Nanobody design against a ParB/Spo0J HTH domain-containing protein

The target was a ParB/Spo0J HTH domain-containing protein from Candidatus Roizmanbacteria, possibly a single domain of it. The site was a largely helical surface mixing charged and hydrophobic side chains.

Target sequence: MSALPEVDRLADEIKGETDIVKKVKLLERLVSYDNIKLKEIAGRLGVKSSYICHLLRLRRIPEAVIDGYYAKNISLSHLFIISRLKDEDKILKAYERVLIESLSVKKTEELVRDILYGIKTQGDYLTPEEKAGFISRIKNLKKNIDLNIIQTRIKSKVVVEFKGNLEYTSKRLRGFLRLFESWK

Starting nanobody: QVQLQESGGGLVQPGGSLRLSCAASGFTGSYGRLSWVRQAPGEGREWVSDITLTFGNTFYADSVKGRFTIARDNVKNTLYLLMDSLKSDDTAVYYCARAGPSATSGSISAIEHWGQGTQVTVSS

In silico complex, binder last:
């Protein structure tokens, strides 16, 4: 069965296109032909069928995220990774987290995998005022302690540093750890 | 300069159909949404439908799902609203509108540009 001349032109145009949004739009036109199988498209483009699926998935990206990609706030790799969430709202929330936390590509992949595989989160973060208040009160009670509080949707982390010689810091650390042993 | 001009409004009987058009010109950005928003007499503005500029994703208010269809002709730069199974509750001035990329579906507050409006009246 012969291909339409337009199919050949689109395939050549896609191969030469460097802009990801334009490439996806051309690909949309190509897949709209009823007599063209995805495997045939992949063959004509010299790519795996999975890559075609990845490109088409970008159609779900919210407008704010596309704008952010072209403003260079995120990379193409970030864009592919967050598009796996499929839902516009989830993609937008992941994008916002990538910006706020300056997540690397690797950390973004971990975030998306954790969301896809079933960690559900609810509740409010501590406010900046709450965090500062706790940190200040703790430092006033115990000199030579530094505290850093980090929250994400799936965990809260506290980093505690005891400063001083080994005898002093070991004493403090033992006391701190005993609090967790008695925590009901 | 962004210009939005609606047409196609009129008087129609309940159960009838109507197609609204919006000639859209002058925007330089390739991101955001085009929207239909309506305002019934004495009421606030009610979001009806959106289409995104980049990939053409469509969204509808629950009150019009299954009856209305939003569409865009990129060559003519024209936005359409196909209205089927019209009810008296659909009587309103219908506005074509444009919002920037930060707008989500249903967001009237993020609309940057409004058309003049076209009257749709559904009565027997």
């Amino acid at each position: 069965m012969s291909a339409l001349p337009e199919v050949d032109r689109l395939a050549d145009e896609i191969k030469g296109e460097t802009d990801i949004v334009k490439k996806v739009k051309l690909l949309e036109r190509l897949v709209s032909y009823d007599n063209i199988k995805l495997k045939e498209i992949a063959g004509r483009l010299g790519v795996k069928s999975s890559y075609i699926c990845h490109l088409l998935r970008l159609r779900r990206i919210p407008e704010a995220v596309i704008d952010g990609y072209y403003a260079k706030n995120i990379s193409l790799s970030h864009l592919f990774i967050i598009s796996r969430l499929k839902d516009e709202d989830k993609i937008l929330k992941a994008y916002e987290r990538v910006l706020i936390e300056s997540l690397s590509v690797k950390k973004t992949e971990e975030l998306v995998r954790d969301i896809l595989y079933g960690i559900k989160t609810q509740g409010d973060y501590l406010t900046p005022e709450e965090k500062a208040g706790f940190i200040s009160r703790i430092k006033n009670l115990k000199k030579n302690i530094d505290l850093n509080i980090i929250q994400t949707r799936i965990k809260s982390k506290v980093v505690v540093e005891f400063k001083g010689n080994l005898e002093y810091t070991s004493k403090r650390l033992r006391g701190f750890l005993r609090l967790f042993e008695s925590w009901k | 300069q962004v210009q939005l001009q609606e047409s196609g409004g009129g008087l129609v009987q309940p159960g009838g159909s109507l197609r609204l058009s919006c000639a859209a010109s002058g925007f330089t950005g390739s991101y955001g949404r085009l929207s239909w928003v309506r305002q019934a007499p004495g009421e606030g503005r009610e979001w009806v439908s959106d289409i995104t500029l980049t990939f053409g994703n469509t969204f509808y208010a629950d009150s019009v799902k299954g009856r209305f269809t939003i569409a865009r002709d990129n060559v003519k730069n024209t936005l359409y609203l196909l209205m089927d199974s019209l009810k008296s509750d659909d009587t309103a001035v219908y506005y074509c509108a444009r919002a920037g990329p930060s707008a989500t579906s249903g967001s009237i507050s993020a609309i940057e540009h409004w058309g003049q409006g076209t009257q749709v009246t559904v009565s027997s």

Residues are numbered sequentially along each chain, not by an antibody scheme. All structures were modelled, and effects on binding were computed from those models rather than measured.

In the starting nanobody, CDR1 lay against target Glu63, Ile66 and Asp67, and its Arg33 formed a salt bridge with target Glu88. CDR2 also met Glu63, and its Phe55 rested on target Val21, Val24, Lys25, Arg59 and Ile66. CDR3 reached target Ala64 through Pro101. Each trial was made on, and compared with, the best design so far, called the template.

Trial 1 made Thr52Arg in CDR2, where the threonine rested against target Glu63. The change was predicted to weaken binding severely. The nanobody could no longer be placed reliably, so no contacts explain the result. Arginine can pair with glutamate, but it may have been too long for this space.

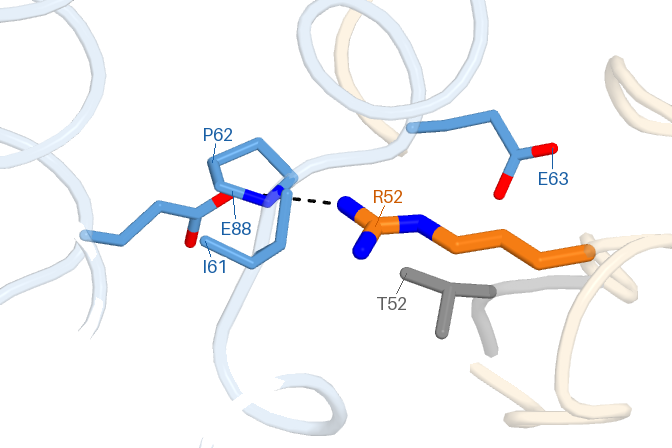
Thr52Arg, with the old side chain in gray, the new one in orange, and target Ile61, Pro62, Glu63 and Glu88 in blue. Here and below, any dashes link polar atoms that lie close in one sampled model; the text follows the consensus of the predictions, so the two can differ.

Trial 2 combined Tyr31Leu/Thr54Glu. Tyr31 lay on target Ile66 and Asp67, while Thr54 touched target Val21 and Ile66 and hydrogen-bonded to Lys25 and Glu63. This variant was predicted to bind far more weakly, and its position was uncertain. A new carboxylate beside Glu63 or the loss of the aromatic ring could have been responsible.

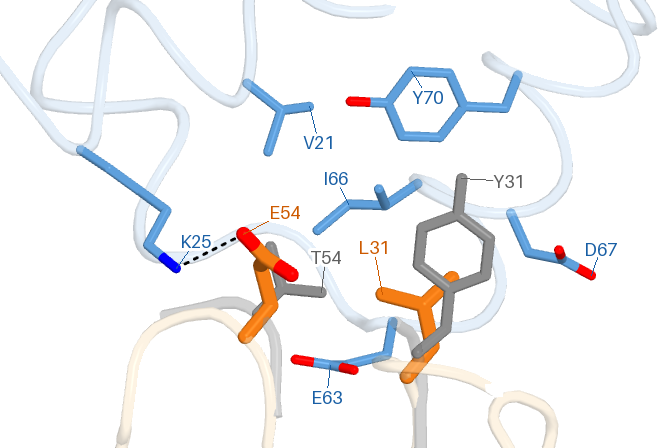
Tyr31Leu/Thr54Glu with target Val21, Lys25, Glu63, Ile66, Asp67 and Tyr70.

Trial 3 introduced Thr58Pro at a CDR2 position with no consistent target contact. It was predicted to improve binding, and the variant became the template. Proline made no lasting contact either, so any benefit was probably indirect, perhaps from restricting the backbone near the residues that met the target.

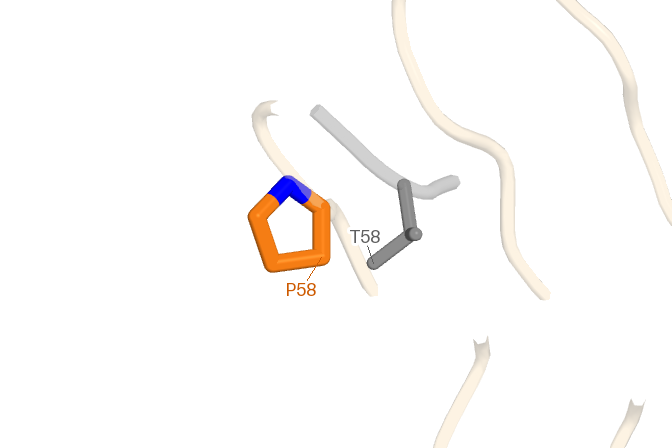
Thr58Pro, with no target residue near enough to be drawn.

Trial 4 made Pro101Arg in CDR3. The proline sat against target Glu63 and Ala64 and shared a backbone hydrogen bond with Ala64. The change was predicted to impair binding greatly. No dependable arrangement of the complex emerged, though a long, flexible side chain may be a poor substitute for a compact ring where two backbones meet.

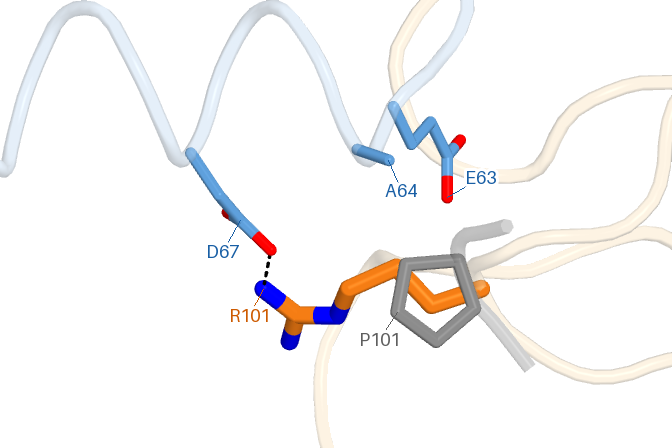
Pro101Arg beside target Glu63, Ala64 and Asp67.

Trial 5 tested Asn57Gln/Pro101Arg, replacing the same proline along with an asparagine that hydrogen-bonded to the backbone of target Arg59. The pair was predicted to weaken binding sharply, again without a reliable placement. Pro101Arg had done as much alone, so this said little about Gln57.

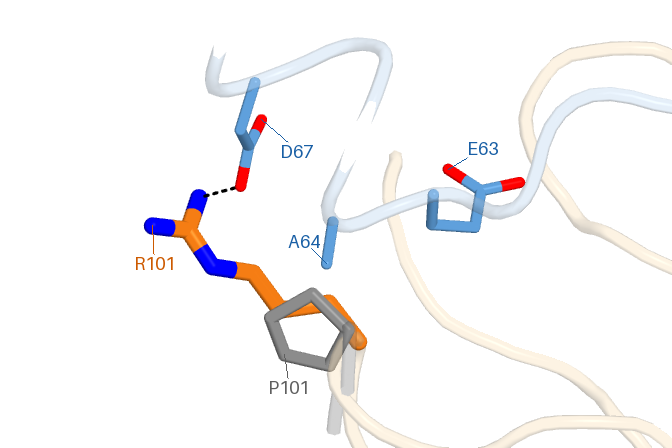
The Pro101Arg change of this pair, with target Glu63, Ala64 and Asp67.

Trial 6 made Gly32Asn in CDR1, where the glycine backbone hydrogen-bonded to target Glu63. The variant was predicted to bind more weakly. Asn32 touched Glu63 without that bond, binder Thr52 and Pro101 lost contact with Glu63, and binder Asn57 lost its bond to target Arg59. Adding a side chain probably disturbed the fit of the neighboring loops.

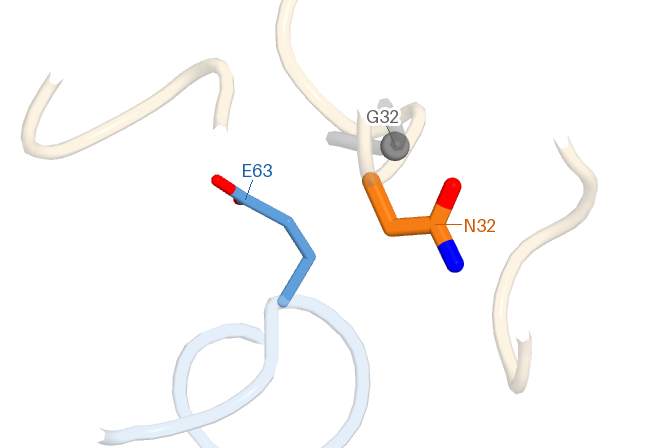
Gly32Asn next to target Glu63.

Trial 7 tested Thr54Leu. The threonine touched target Val21 and Ile66, bonded to Glu63 through its hydroxyl, and bonded to Lys25 and Glu63 through its backbone. Binding was predicted to stay about the same, and the template was kept. Leucine retained the backbone bonds and lay against Val21, Glu63 and Ile66. Binder Asn57 gained contact with target Arg60, while Thr52 and Pro101 lost theirs with Glu63. Extra hydrophobic surface may have offset the missing hydroxyl.

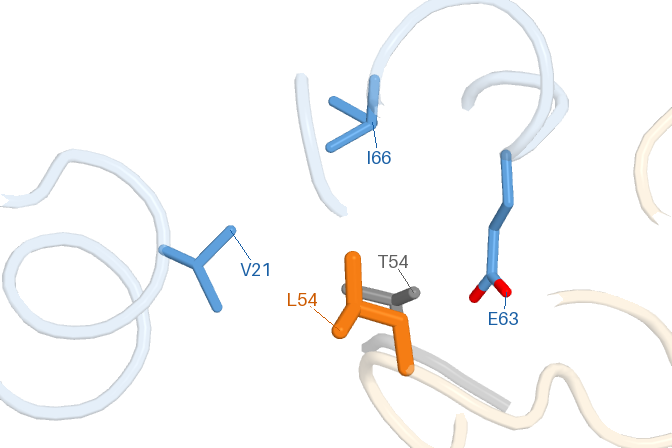
Thr54Leu among target Val21, Glu63 and Ile66.

Trial 8 combined Thr52Tyr/Phe59Asn. In the template, Thr52 touched target Glu63 and Phe59 touched target Glu88. Together the changes were predicted to impair binding severely, leaving no trustworthy model of the contacts. Crowding at position 52 was plausible, but removal of the phenylalanine ring could also have contributed.

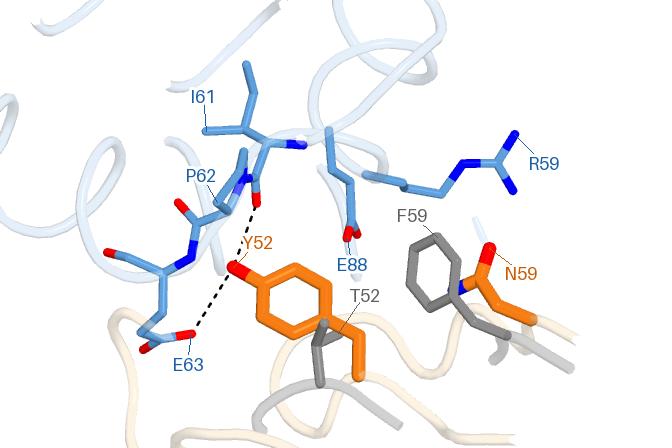
Thr52Tyr/Phe59Asn with target Arg59, Ile61, Pro62, Glu63 and Glu88.

Trial 9 paired Thr54Leu/Asn57Gln, replacing the threonine beside target Val21, Glu63 and Ile66 and the asparagine bonded to target Arg59. The pair was predicted to strengthen binding, and both changes joined Pro58 in the template. Leu54 sat as it had in trial 7, and Gln57 lay along target Arg59 and Arg60. Binder Phe59 also reached Arg60, Thr52 exchanged its packing on Glu63 for a hydrogen bond, and Pro101 lost contact with Glu63. Since Leu54 alone had been neutral, the longer glutamine probably supplied the gain, though it may have needed the leucine.

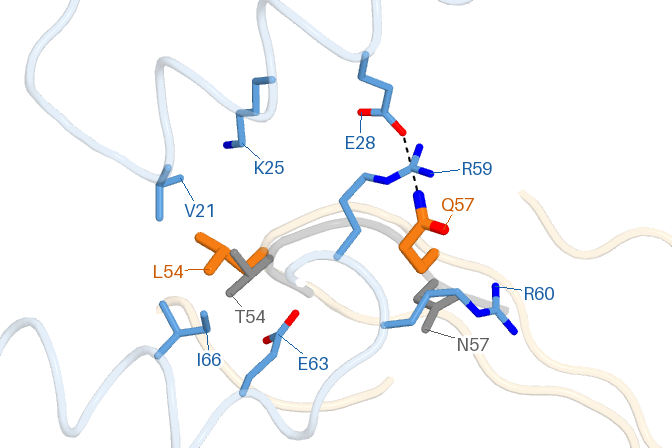
Thr54Leu/Asn57Gln with target Val21, Lys25, Glu28, Arg59, Arg60, Glu63 and Ile66.

Trial 10 made Ser102Pro in CDR3, where the serine only grazed target Ala64 and Leu92. The variant was predicted to bind much more weakly. Pro102 held no consistent contact, and the backbone bond from binder Pro101 to Ala64 disappeared. So did the bond from Thr52 to target Glu63 and the contact of Phe55 with target Leu58. A second consecutive proline may have forced the loop out of shape.

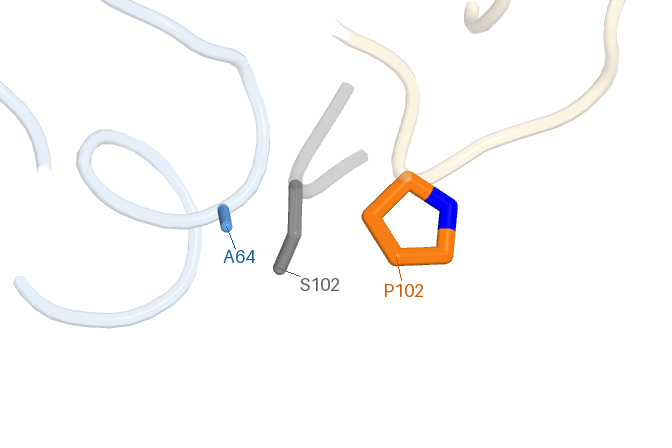
Ser102Pro near target Ala64.

Trial 11 introduced Leu53Gln at a CDR2 residue in marginal contact with target Glu63. It was predicted to leave binding essentially unchanged and was not kept. Glutamine stayed just as peripheral, although binder Pro101 regained contact with Glu63. The side chain at position 53 apparently contributed little.

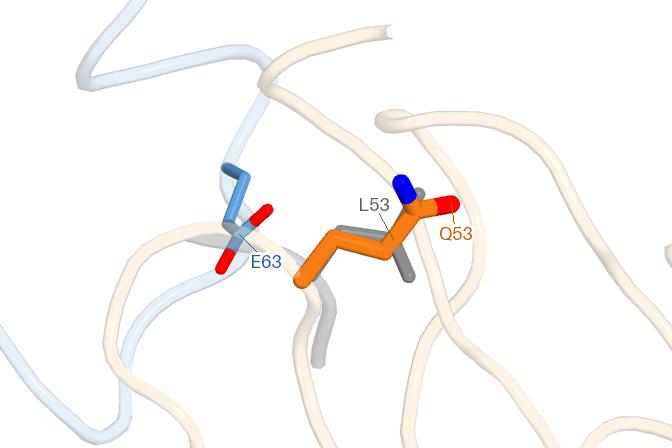
Leu53Gln near target Glu63.

Trial 12 made Ser102Tyr, replacing the serine that brushed target Ala64 and Leu92. This variant was predicted to bind more tightly and became the template. Tyrosine rested on target Ala64, Leu92 and Tyr95, with no contacts lost elsewhere. Its ring probably covered a hydrophobic patch that serine had been too small to use.

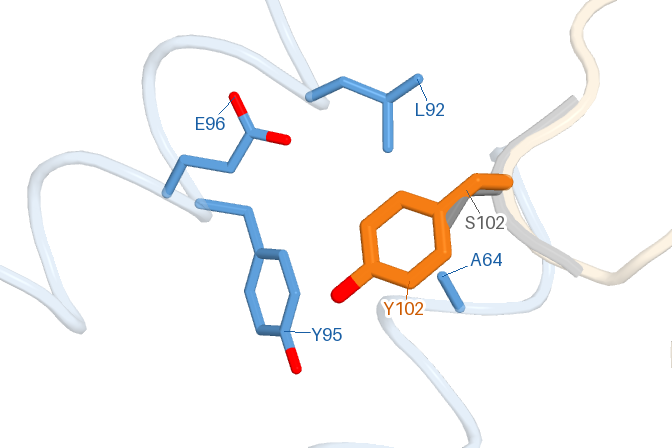
Ser102Tyr with target Ala64, Leu92, Tyr95 and Glu96.

Trial 13 tested Leu53Val, shortening the leucine that skimmed target Glu63. Predicted binding was about the same, so leucine stayed. Valine was equally remote from Glu63, supporting the view that this position had little part in the interface.

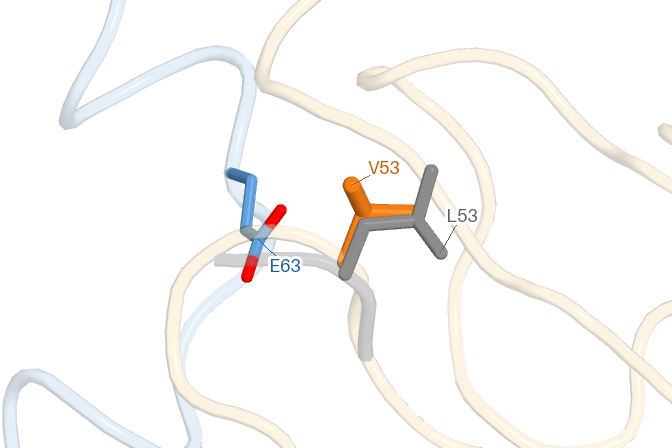
Leu53Val near target Glu63.

Trial 14 made Thr52Trp, at a threonine that now both touched and hydrogen-bonded to target Glu63. The change was predicted to weaken binding. Tryptophan spread over target Ile61, Pro62 and Glu63 but lacked the hydrogen bond, and binder Ser105 lost a bond to target Glu88. The broader contact apparently did not repay those polar losses.

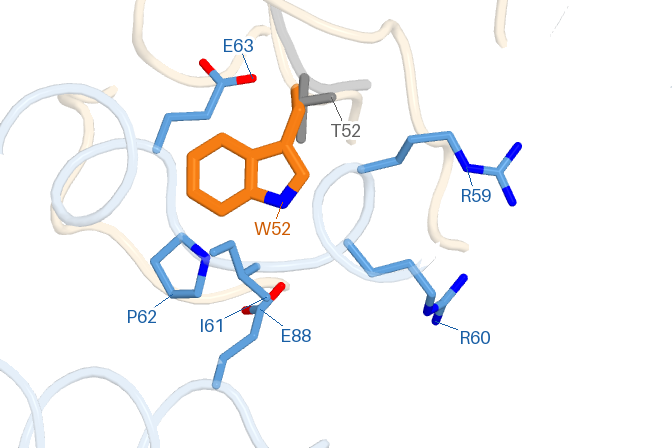
Thr52Trp with target Arg59, Arg60, Ile61, Pro62, Glu63 and Glu88.

Trial 15 introduced Thr104Tyr in CDR3, where the threonine lay against target Glu88. It was predicted to impair binding. Tyrosine kept that contact and added target Asp89 and Leu92, so the contacts did not explain the result. One possibility is that the ring shielded acidic groups from water without compensating them.

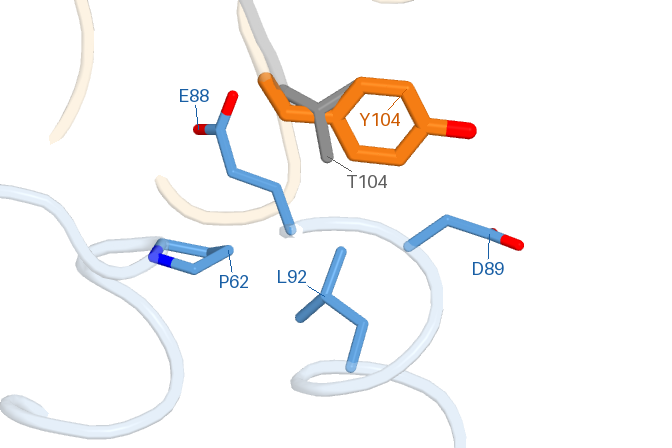
Thr104Tyr with target Pro62, Glu88, Asp89 and Leu92.

Trial 16 made Ser105Asn, at a serine that hydrogen-bonded to target Glu88 through both backbone and side chain. The variant was predicted to bind more weakly. Asparagine made the same kinds of bond, leaving the cause unclear, though the shorter serine may have offered better geometry.

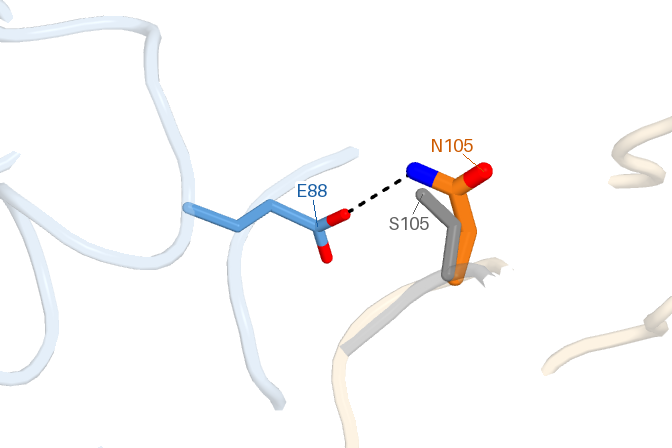
Ser105Asn beside target Glu88.

Trial 17 tested Tyr31Lys, replacing a ring that lay across target Glu63, Ile66 and Asp67. The change was predicted to weaken binding greatly. Lysine formed a salt bridge with Asp67 but left Glu63 and Ile66. Among other shifts, binder Thr52 lost its bond to Glu63 and Tyr102 came away from target Tyr95. A charge pair seemed unable to replace the broad support of the ring.

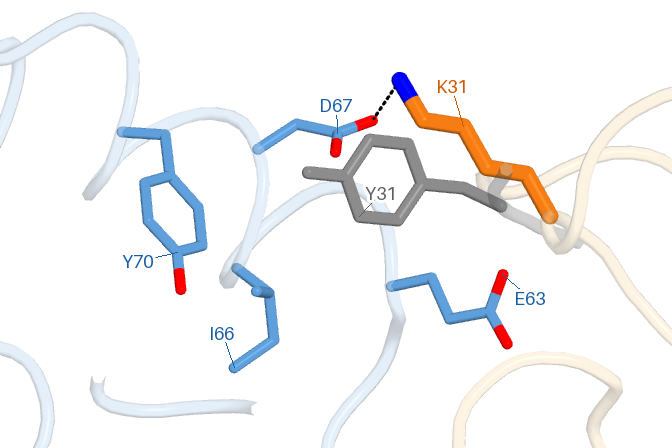
Tyr31Lys with target Glu63, Ile66, Asp67 and Tyr70.

Trial 18 combined Ser30Arg/Pro101Tyr. Ser30 scarcely reached target Glu63, while Pro101 touched target Ala64 and bonded to its backbone. The variant was predicted to bind far more weakly. Arg30 remained peripheral, and Tyr101 touched Ala64 and hydrogen-bonded to target Asp67 but lacked the backbone bond. Binder Tyr31 also bonded to Asp67 while leaving target Ile66, and Tyr102 left target Tyr95. These shifts suggested trouble at position 101, although neither change was tested alone.

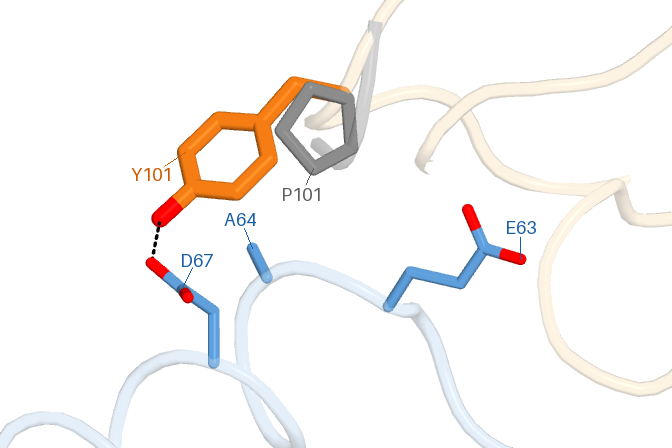
The Pro101Tyr change of this pair, with target Glu63, Ala64 and Asp67.

The best design was the template from trial 12, carrying Thr54Leu/Asn57Gln/Thr58Pro/Ser102Tyr. It was predicted to bind far more tightly than the starting nanobody, and its interface was modelled with confidence.

Final nanobody: QVQLQESGGGLVQPGGSLRLSCAASGFTGSYGRLSWVRQAPGEGREWVSDITLLFGQPFYADSVKGRFTIARDNVKNTLYLLMDSLKSDDTAVYYCARAGPYATSGSISAIEHWGQGTQVTVSS

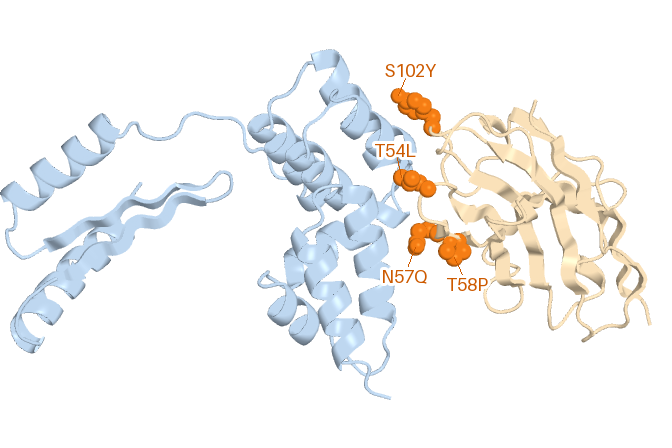
The final complex, with the target in pale blue, the nanobody in pale orange and the side chains that differ from the start as orange spheres.

The predictions favored a binder that surrounds target Glu63 and Ala64 with compact residues: Gly32 and Pro101 for their backbone hydrogen bonds, and Thr52 for its small hydroxyl-bearing side chain. Target Glu88 was held by binder Arg33, Thr104 and Ser105, with the latter two preferred over the larger replacements tried.

Larger side chains were favored where the target offered nonpolar surface. These included binder Tyr31 over target Ile66, and Tyr102 against target Ala64, Leu92 and Tyr95. Binder Phe55 covered the patch around target Val21, Val24 and Leu58, although it, like Arg33, was never varied. CDR2 did best with Gln57 along target Arg59 and Arg60, accompanied by Leu54 and Pro58, while position 53 tolerated both glutamine and valine.

The predictions argued against bulky residues at binder position 52, asparagine at 32, arginine at 101, proline at 102 and lysine in place of the ring at 31. Although much of the site is acidic, every variant that added a positive charge was predicted to bind far more weakly. Added contact tended to help only when the hydrogen bonds to target Glu63, Ala64 and Glu88 were largely preserved, and even then it was no guarantee.